Nanobody mutants against ribosome hibernation promoting factor

The target is ribosome hibernation promoting factor from Alphaproteobacteria: MHLSVKGKQLDVGDALRTHVDESLTAIVGKYFGRPIEANVVFSREAHLFKADISVHVGRNILLQSNAEASEPYPAFDTAADKIAKRLRRYKRRLKDHHKGGDNGVDGAVAFETLPATNYILEAEPEDAHMDGHDEDTHDAVPASSGAGQDDSNQHVVIAEMTTAIDTLTVSEAVMRLDLAELPALMFRNRAHGGLNMIYRRQDGNVGWIDPAGSQGAGA

The binder starts as this nanobody, numbered sequentially along its chain: QVQLVETGGGLVQPGGSLRLSCTASGFDFEYFYMNWVRQAPGKGLEWLSGIDGETGSQYYVDSVKGRFTISRDNAKNTLYLQMNSLQPDDTAVYFCARIYHPGNIFRLENSYWGQGTQVTVSS

Predicted structure:
């Protein structure tokens, strides 16, 4: 396992590096034979320390967590414990690679990975304190040629990526959302091949949007 | 520590070809999806191509399909981009990048980038 331990505006000593290595090896090693890479970043936020943990275990499985505490060791230990709890919750799904158990469908039709374009849009500036001239000056980046395109993007595209949308069951998608602490996940539903979205609700439950559900199964 | 070093940029005439190389170190190269990304003067980052380390599956943005070919040699920890039929609009700094995002969400701050190599297409 390649382990990287970094500090933002603080030094990370050898004792803390050893503690991180031993802790992550013990936690992740119960479920995966060989983690590929781990990255831990310690930072200061006002009077607190924050530990950000990222573990890449292969096969599109990413483990992520963070925590804050008054000291670096407790910050890391709390973040690592979140990973341990999630791995315990999903233990059966992680170890049980029964294709039939996850889907129950004969795999006669396998959906390929779907390519998609992923854009990063520049955040809206905080213009609430402007004098409110209501001058519809198009100071926004002119991303489109037409001045009459009121619905056009006024946002600046600061990055553009092509990525792949995986084919998953809803159960697999929820697991990946939780393990990586993702806010949302788009996937191709293995049962019908349509695009689905899951997302973390503010109440802690998972929302699930399935366009094919409005047409019934199999549409 | 992760390092990515690009080479092979330069000045070329329209219609010409270049081959970019990226040597990787400090990680298990074969397990990671690798990418070529470019930045034209005054523009944002534009992803061009990616290649899966395990399956070898190749992906391209439409504007370079058929002109650019991504490849890798996992034994040499090296990523390649063969660029043919180059046009002035291809003028940019070209970056080798390791970008790994579950759920199709990429984050620039969690990525590793080379220093970039300049490609200039001009008569």

All structures and outcomes here are computed predictions, untested by experiment.

What do the binder mutations Asp28Glu, Ile99Leu, Arg107Asp and Leu108Ile do together? They are predicted to diminish binding, so the start remains the running best. Originally, binder Asp28 hydrogen-bonds to target His2, while Ile99 and Leu108 cover target Met161, Ile120 and Ala159. The mutant cannot be placed reliably, leaving it unclear whether altered shape or reversed charge is responsible.

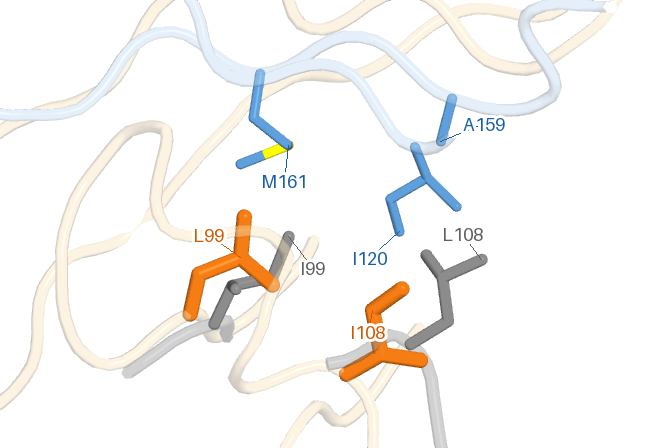
Leu108Ile and Ile99Leu are overlaid on the earlier pose, with old side chains gray, new ones orange, and target Ile120, Ala159 and Met161 blue. Dashes in these pictures mark polar contacts in a single prediction; some don't hold up in repeat predictions, and the text doesn't count them.

How does Arg98Tyr fare? It scores below the running best. Binder Arg98, in CDR3, forms a salt bridge with target Glu37. No dependable arrangement emerges with tyrosine, plausibly because a neutral ring cannot replace that charge pairing.

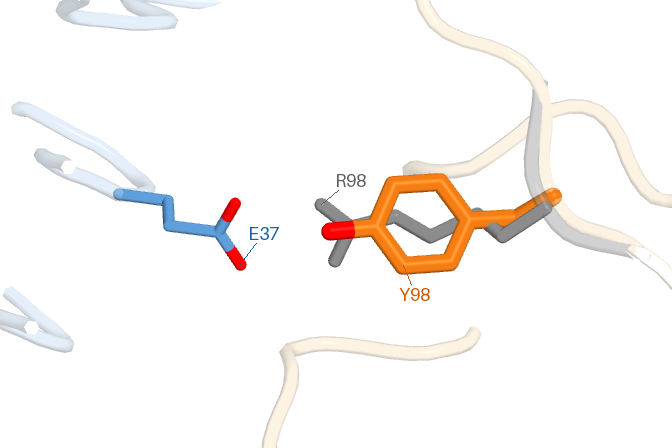
Arg98Tyr is overlaid on the earlier pose beside target Glu37.

What follows from Tyr100Thr? Predicted affinity falls. The binder's tyrosine rests against target His56 and Leu62. Threonine may be too short to cover them, though its contacts are uncertain.

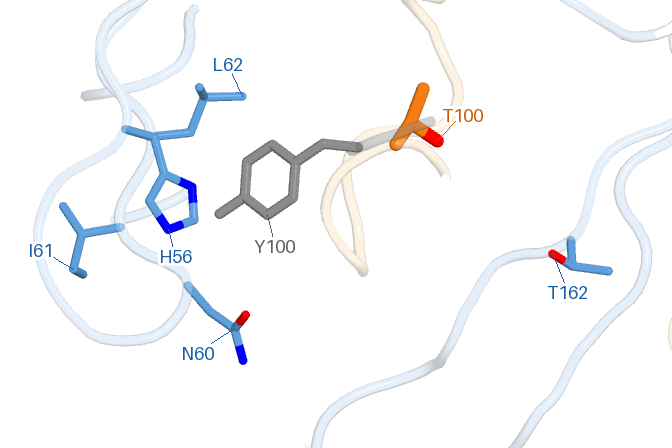
Tyr100Thr is shown with target His56, Leu62 and nearby residues.

What about Phe32His, Tyr59Gln, Arg98His and Phe106Trp? The modelled interface deteriorates, with no trustworthy placement. The binder gives up its Arg98 salt bridge and two packed phenylalanines: Phe32 against target Ile36, Glu37 and His56, and Phe106 against target Asn118, Ile120, Ala159 and Met161. Any of these could matter.

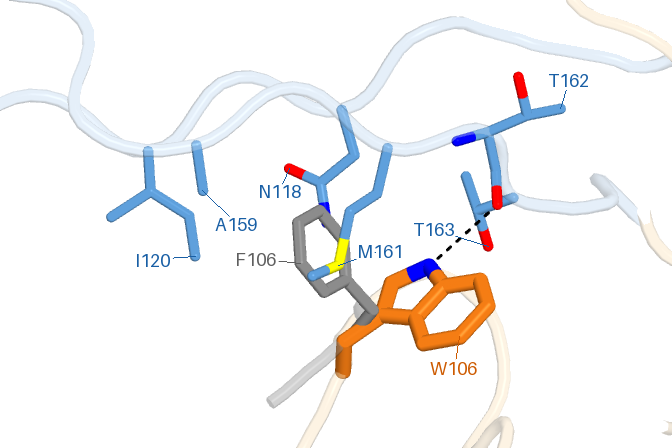
Phe106Trp appears among target residues including Asn118, Ile120 and Met161.

How do Phe32His, Tyr100Gly and Gly103Arg combine? Predicted affinity is about unchanged, and the running best stays. The binder shifts, and Gly100 lacks tyrosine's packing, but His32 hydrogen-bonds to target Glu37. Binder Arg103 bonds to target Asn60 and pairs with Asp166, although it approaches the target's like-charged Arg176. These gains may offset the losses, which include two hydrogen bonds from binder Asn104.

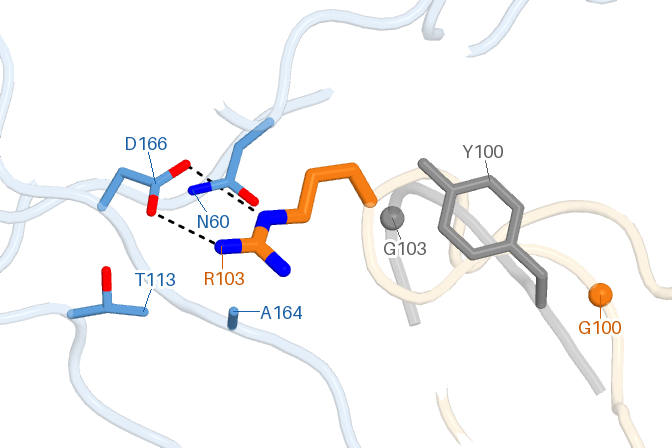
Gly103Arg and Tyr100Gly appear with target Asn60 and Asp166, the old binder overlaid on the new pose.

What happens with Gly26Ser, Phe27Met and Phe106Ile? The modelled interface improves, and this becomes the running best. Binder positions 26 and 27 still only graze the target. Ile106 keeps phenylalanine's packing against target Asn118, Ile120 and Met161 but drops Ala159, and binder Asn104 loses a hydrogen bond. These contacts do not explain the gain.

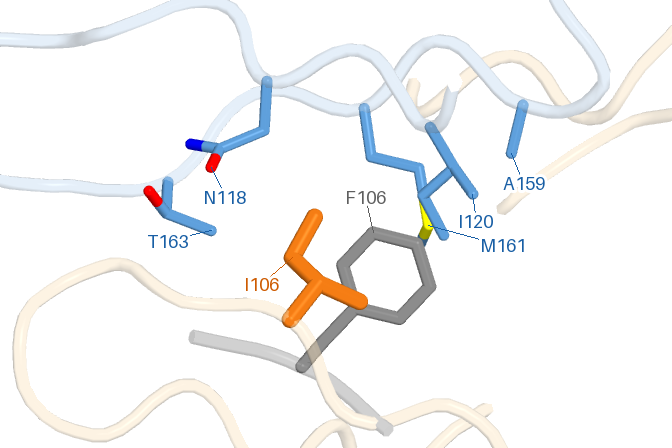
Phe106Ile is shown with target Asn118, Ile120, Ala159 and Met161.

Where do Ile99Gln, Asn104Tyr and Leu108Tyr lead? To a large predicted loss. In the running best, binder Asn104 hydrogen-bonds to target Asn118, Thr163 and Ala164, while binder Ile99 and Leu108 make hydrophobic contacts. Added bulk or misplaced polarity could disturb these, but the mutant's geometry is unresolved.

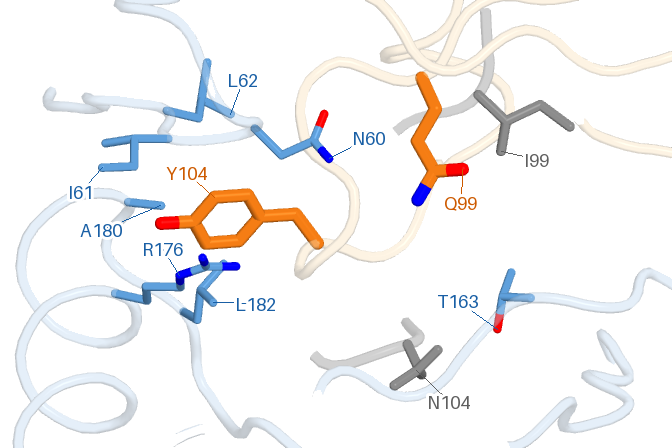
Asn104Tyr and Ile99Gln are overlaid on the earlier pose, with target Leu62, Thr163 and Leu182.

What does Arg107Ser do? Predicted affinity rises sharply, and the mutation is carried forward. The arginine only brushes target Gln64 and Pro183, and serine makes no lasting contact. Elsewhere, binder Leu45 gains a backbone hydrogen bond with target Ile158, and binder Asn104 gains backbone-mediated bonds with target Thr163 and Met186. Removing a long, charged side chain with no partner may let the binder seat more closely.

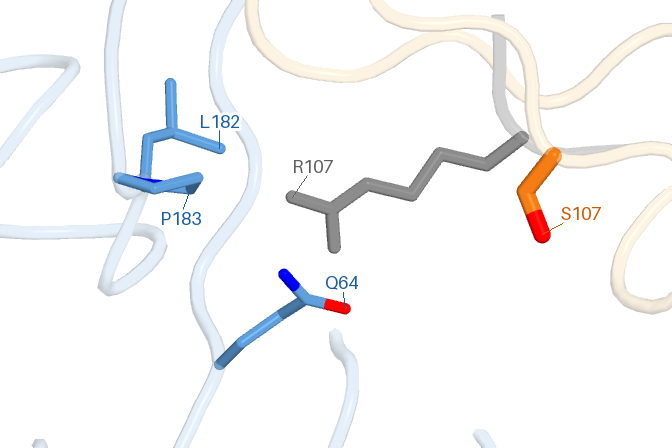
Arg107Ser is shown with target Gln64, Leu182 and Pro183.

How does a mutant with Asp52Glu, Gly103Ile and Asn104Leu compare? It scores far below the running best and has no reliable placement. Binder Gly103 skims the target around Leu182 and Leu185, where isoleucine might crowd it. Leucine at 104 also lacks the amide that hydrogen-bonds to the backbone of target Met186.

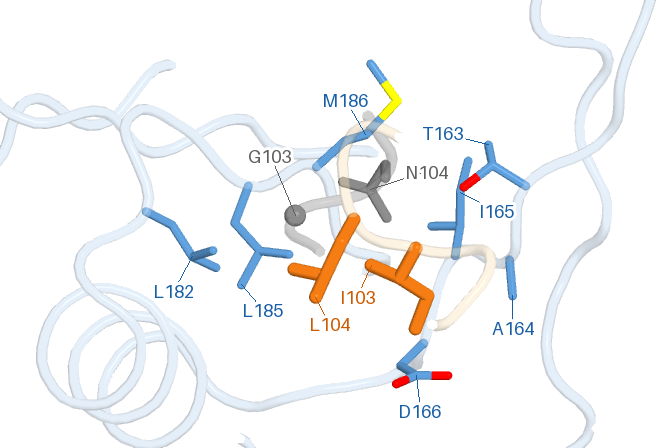
Asn104Leu and Gly103Ile are overlaid on the earlier pose near target Thr163, Leu185 and Met186.

What comes of Thr55Val, Tyr100Asn and Leu108Val? They are predicted to diminish binding greatly. Binder Tyr100 lies against target Leu62 and hydrogen-bonds to Gln64, while binder Leu108 meets target Ile120 and Met161. The smaller replacements probably cover less of this surface, though their contacts cannot be assigned.

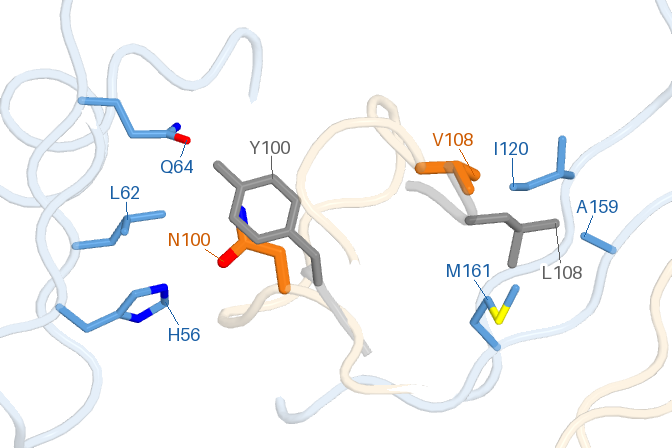
Tyr100Asn and Leu108Val appear with target Leu62, Gln64, Ile120 and Met161.

What is the effect of Met27Gly, Ser57Ala, Asn104Thr and Leu108Ile? The modelled interface deteriorates markedly. Binder Thr104 retains hydrogen bonds to target Asn118 and Met186, but Ile108 loses leucine's hold on target Ile120 and Met161. Binder Tyr31 and Phe32 also leave target Ile36. Lost hydrophobic packing is a plausible cause, though no mutation is isolated.

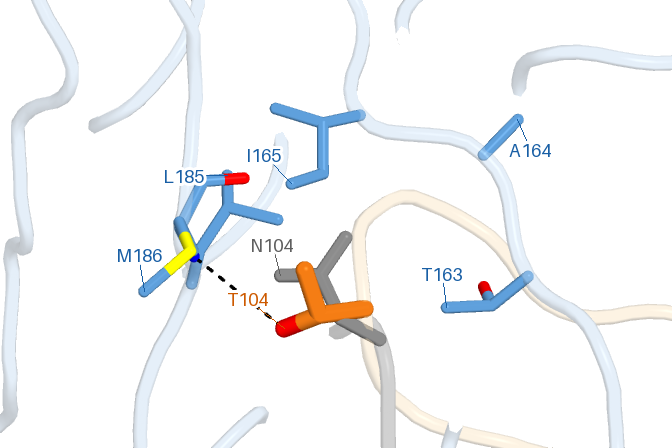
Asn104Thr is shown with target Thr163, Ile165 and Met186.

How about Met27Phe, Gln58Thr, Tyr100Phe and His101Ser? Together they are predicted to boost binding, giving a new running best. Binder Phe100 loses tyrosine's hydrogen bond to target Gln64 but lies against both His56 and Leu62, and binder Ile105 gains packing with target Pro183. The hydroxyl seems dispensable, although the credit belongs to the whole set.

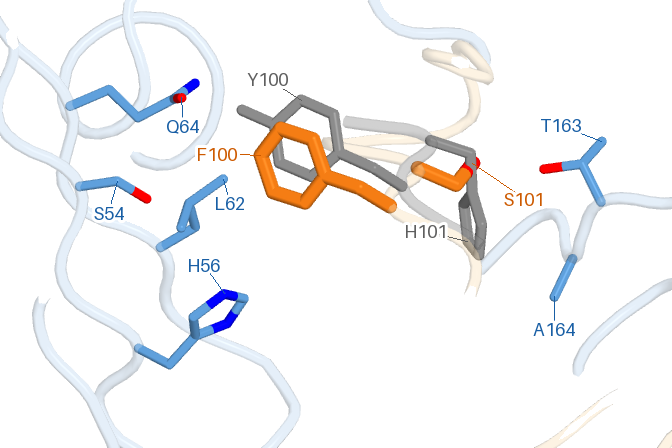
Tyr100Phe and His101Ser appear with target His56, Leu62, Gln64 and Thr163.

What does Glu54Leu bring? Predicted affinity holds about level, and the mutation is not kept. Binder Glu54, salt-bridged to target Arg59 at the start, hardly reaches it in the running best. Leucine packs against that arginine, apparently an even trade.

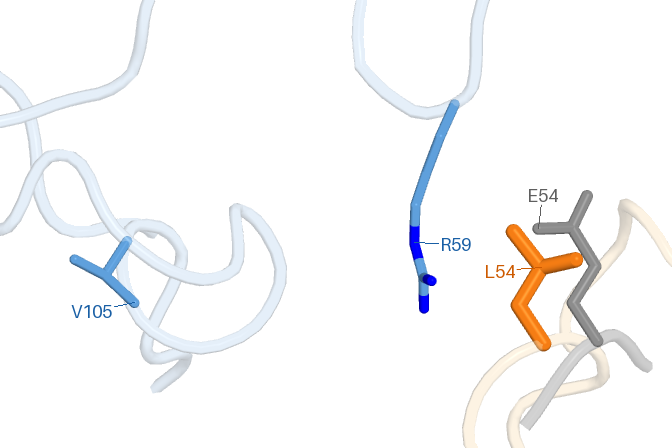
Glu54Leu is shown with target Arg59 and Val105.

How do Ile99Val, Gly103Tyr and Asn104Tyr fare? Predicted affinity falls steeply, and the mutant's position is uncertain. Valine shortens the side chain lying on target Met161. The two rings may overfill the space where binder Gly103 skims the surface and Asn104 bonds to the backbone of target Met186.

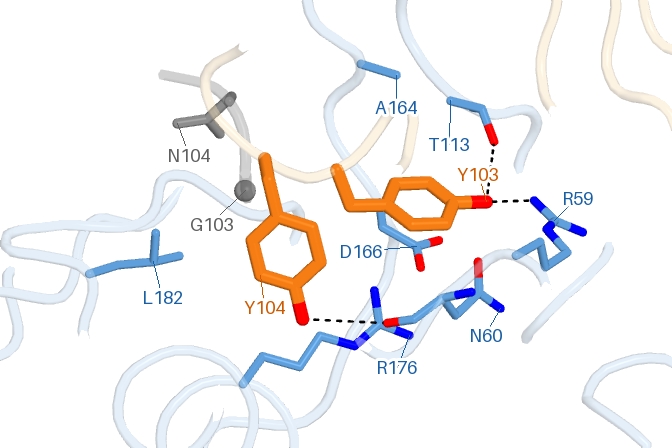
Asn104Tyr and Gly103Tyr appear with target Asn60, Asp166, Arg176 and Leu182.

What results from Thr55Val, Phe100Thr and Gly103Met? A large predicted loss, with no credible bound arrangement. The binder loses the ring covering target His56 and Leu62 and adds bulk near target Leu182 and Leu185. Threonine at 100 is unfavorable alone in the starting design, so it probably contributes here.

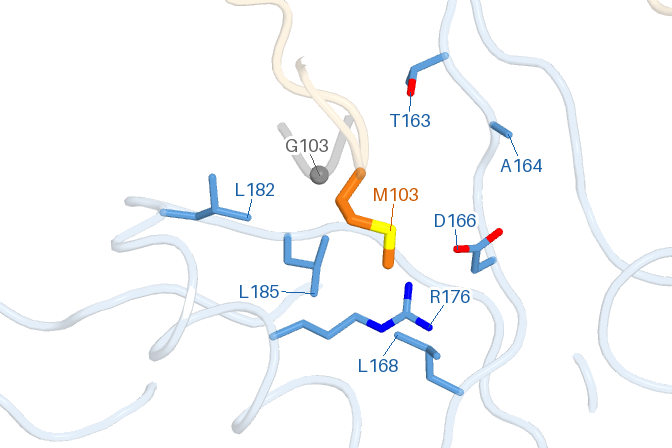
Gly103Met is shown among target residues including Asp166, Leu182 and Leu185.

Where does Arg98Asn rank? It scores far below the running best. The salt bridge to target Glu37 disappears, asparagine finds no stable partner, and binder Tyr31 and Phe32 slip off target Ile36. As with tyrosine here, the result suggests that arginine's charge and reach anchor this region.

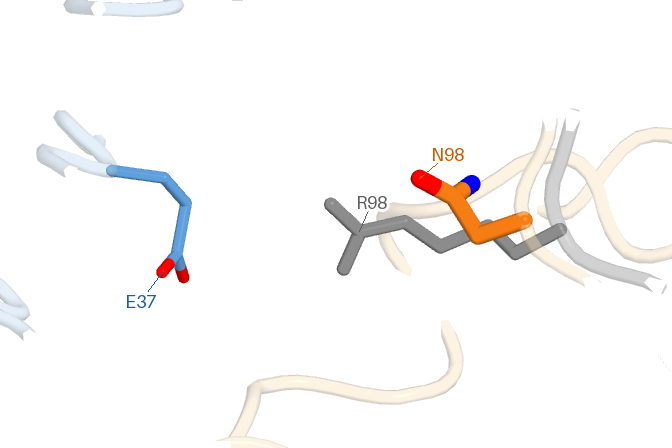
Arg98Asn is shown with target Glu37.

The overall best carries Gly26Ser, Gln58Thr, Tyr100Phe, His101Ser, Phe106Ile and Arg107Ser, with position 27 back to phenylalanine. Its interface is confidently modelled, and it scores far above the start.

Its sequence is: QVQLVETGGGLVQPGGSLRLSCTASSFDFEYFYMNWVRQAPGKGLEWLSGIDGETGSTYYVDSVKGRFTISRDNAKNTLYLQMNSLQPDDTAVYFCARIFSPGNIISLENSYWGQGTQVTVSS

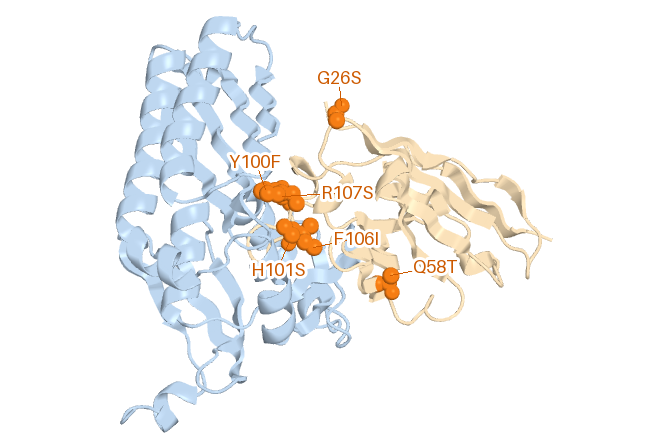
The final complex shows the target pale blue and the binder pale orange, with side chains that differ from the start as orange spheres.

The predictions favor a binder that combines hydrophobic packing with a few polar anchors. Its framework Leu45 and Trp47 pair backbones with target Ile158 and Glu160, its Arg98 supplies a positive charge for target Glu37, and its Asp52 a negative one for target Arg59. Binder Asn104 offers a compact hydrogen-bonding side chain to the backbone of target Met186. Aromatic rings at binder positions 31 and 32 cover target Ile36, and another at 100 covers target His56 and Leu62. The binder's aliphatic Ile99, Ile106 and Leu108 suit the patch around target Ile120 and Met161.

At binder position 107, the predictions strongly prefer small, neutral serine to arginine. They argue against replacing Arg98 and, less directly because the mutations come in groups, against replacing Asn104 or Leu108. Shrinking position 100 or enlarging Gly103 also looks risky, being tolerated only in a shifted pose where Arg103 finds polar partners.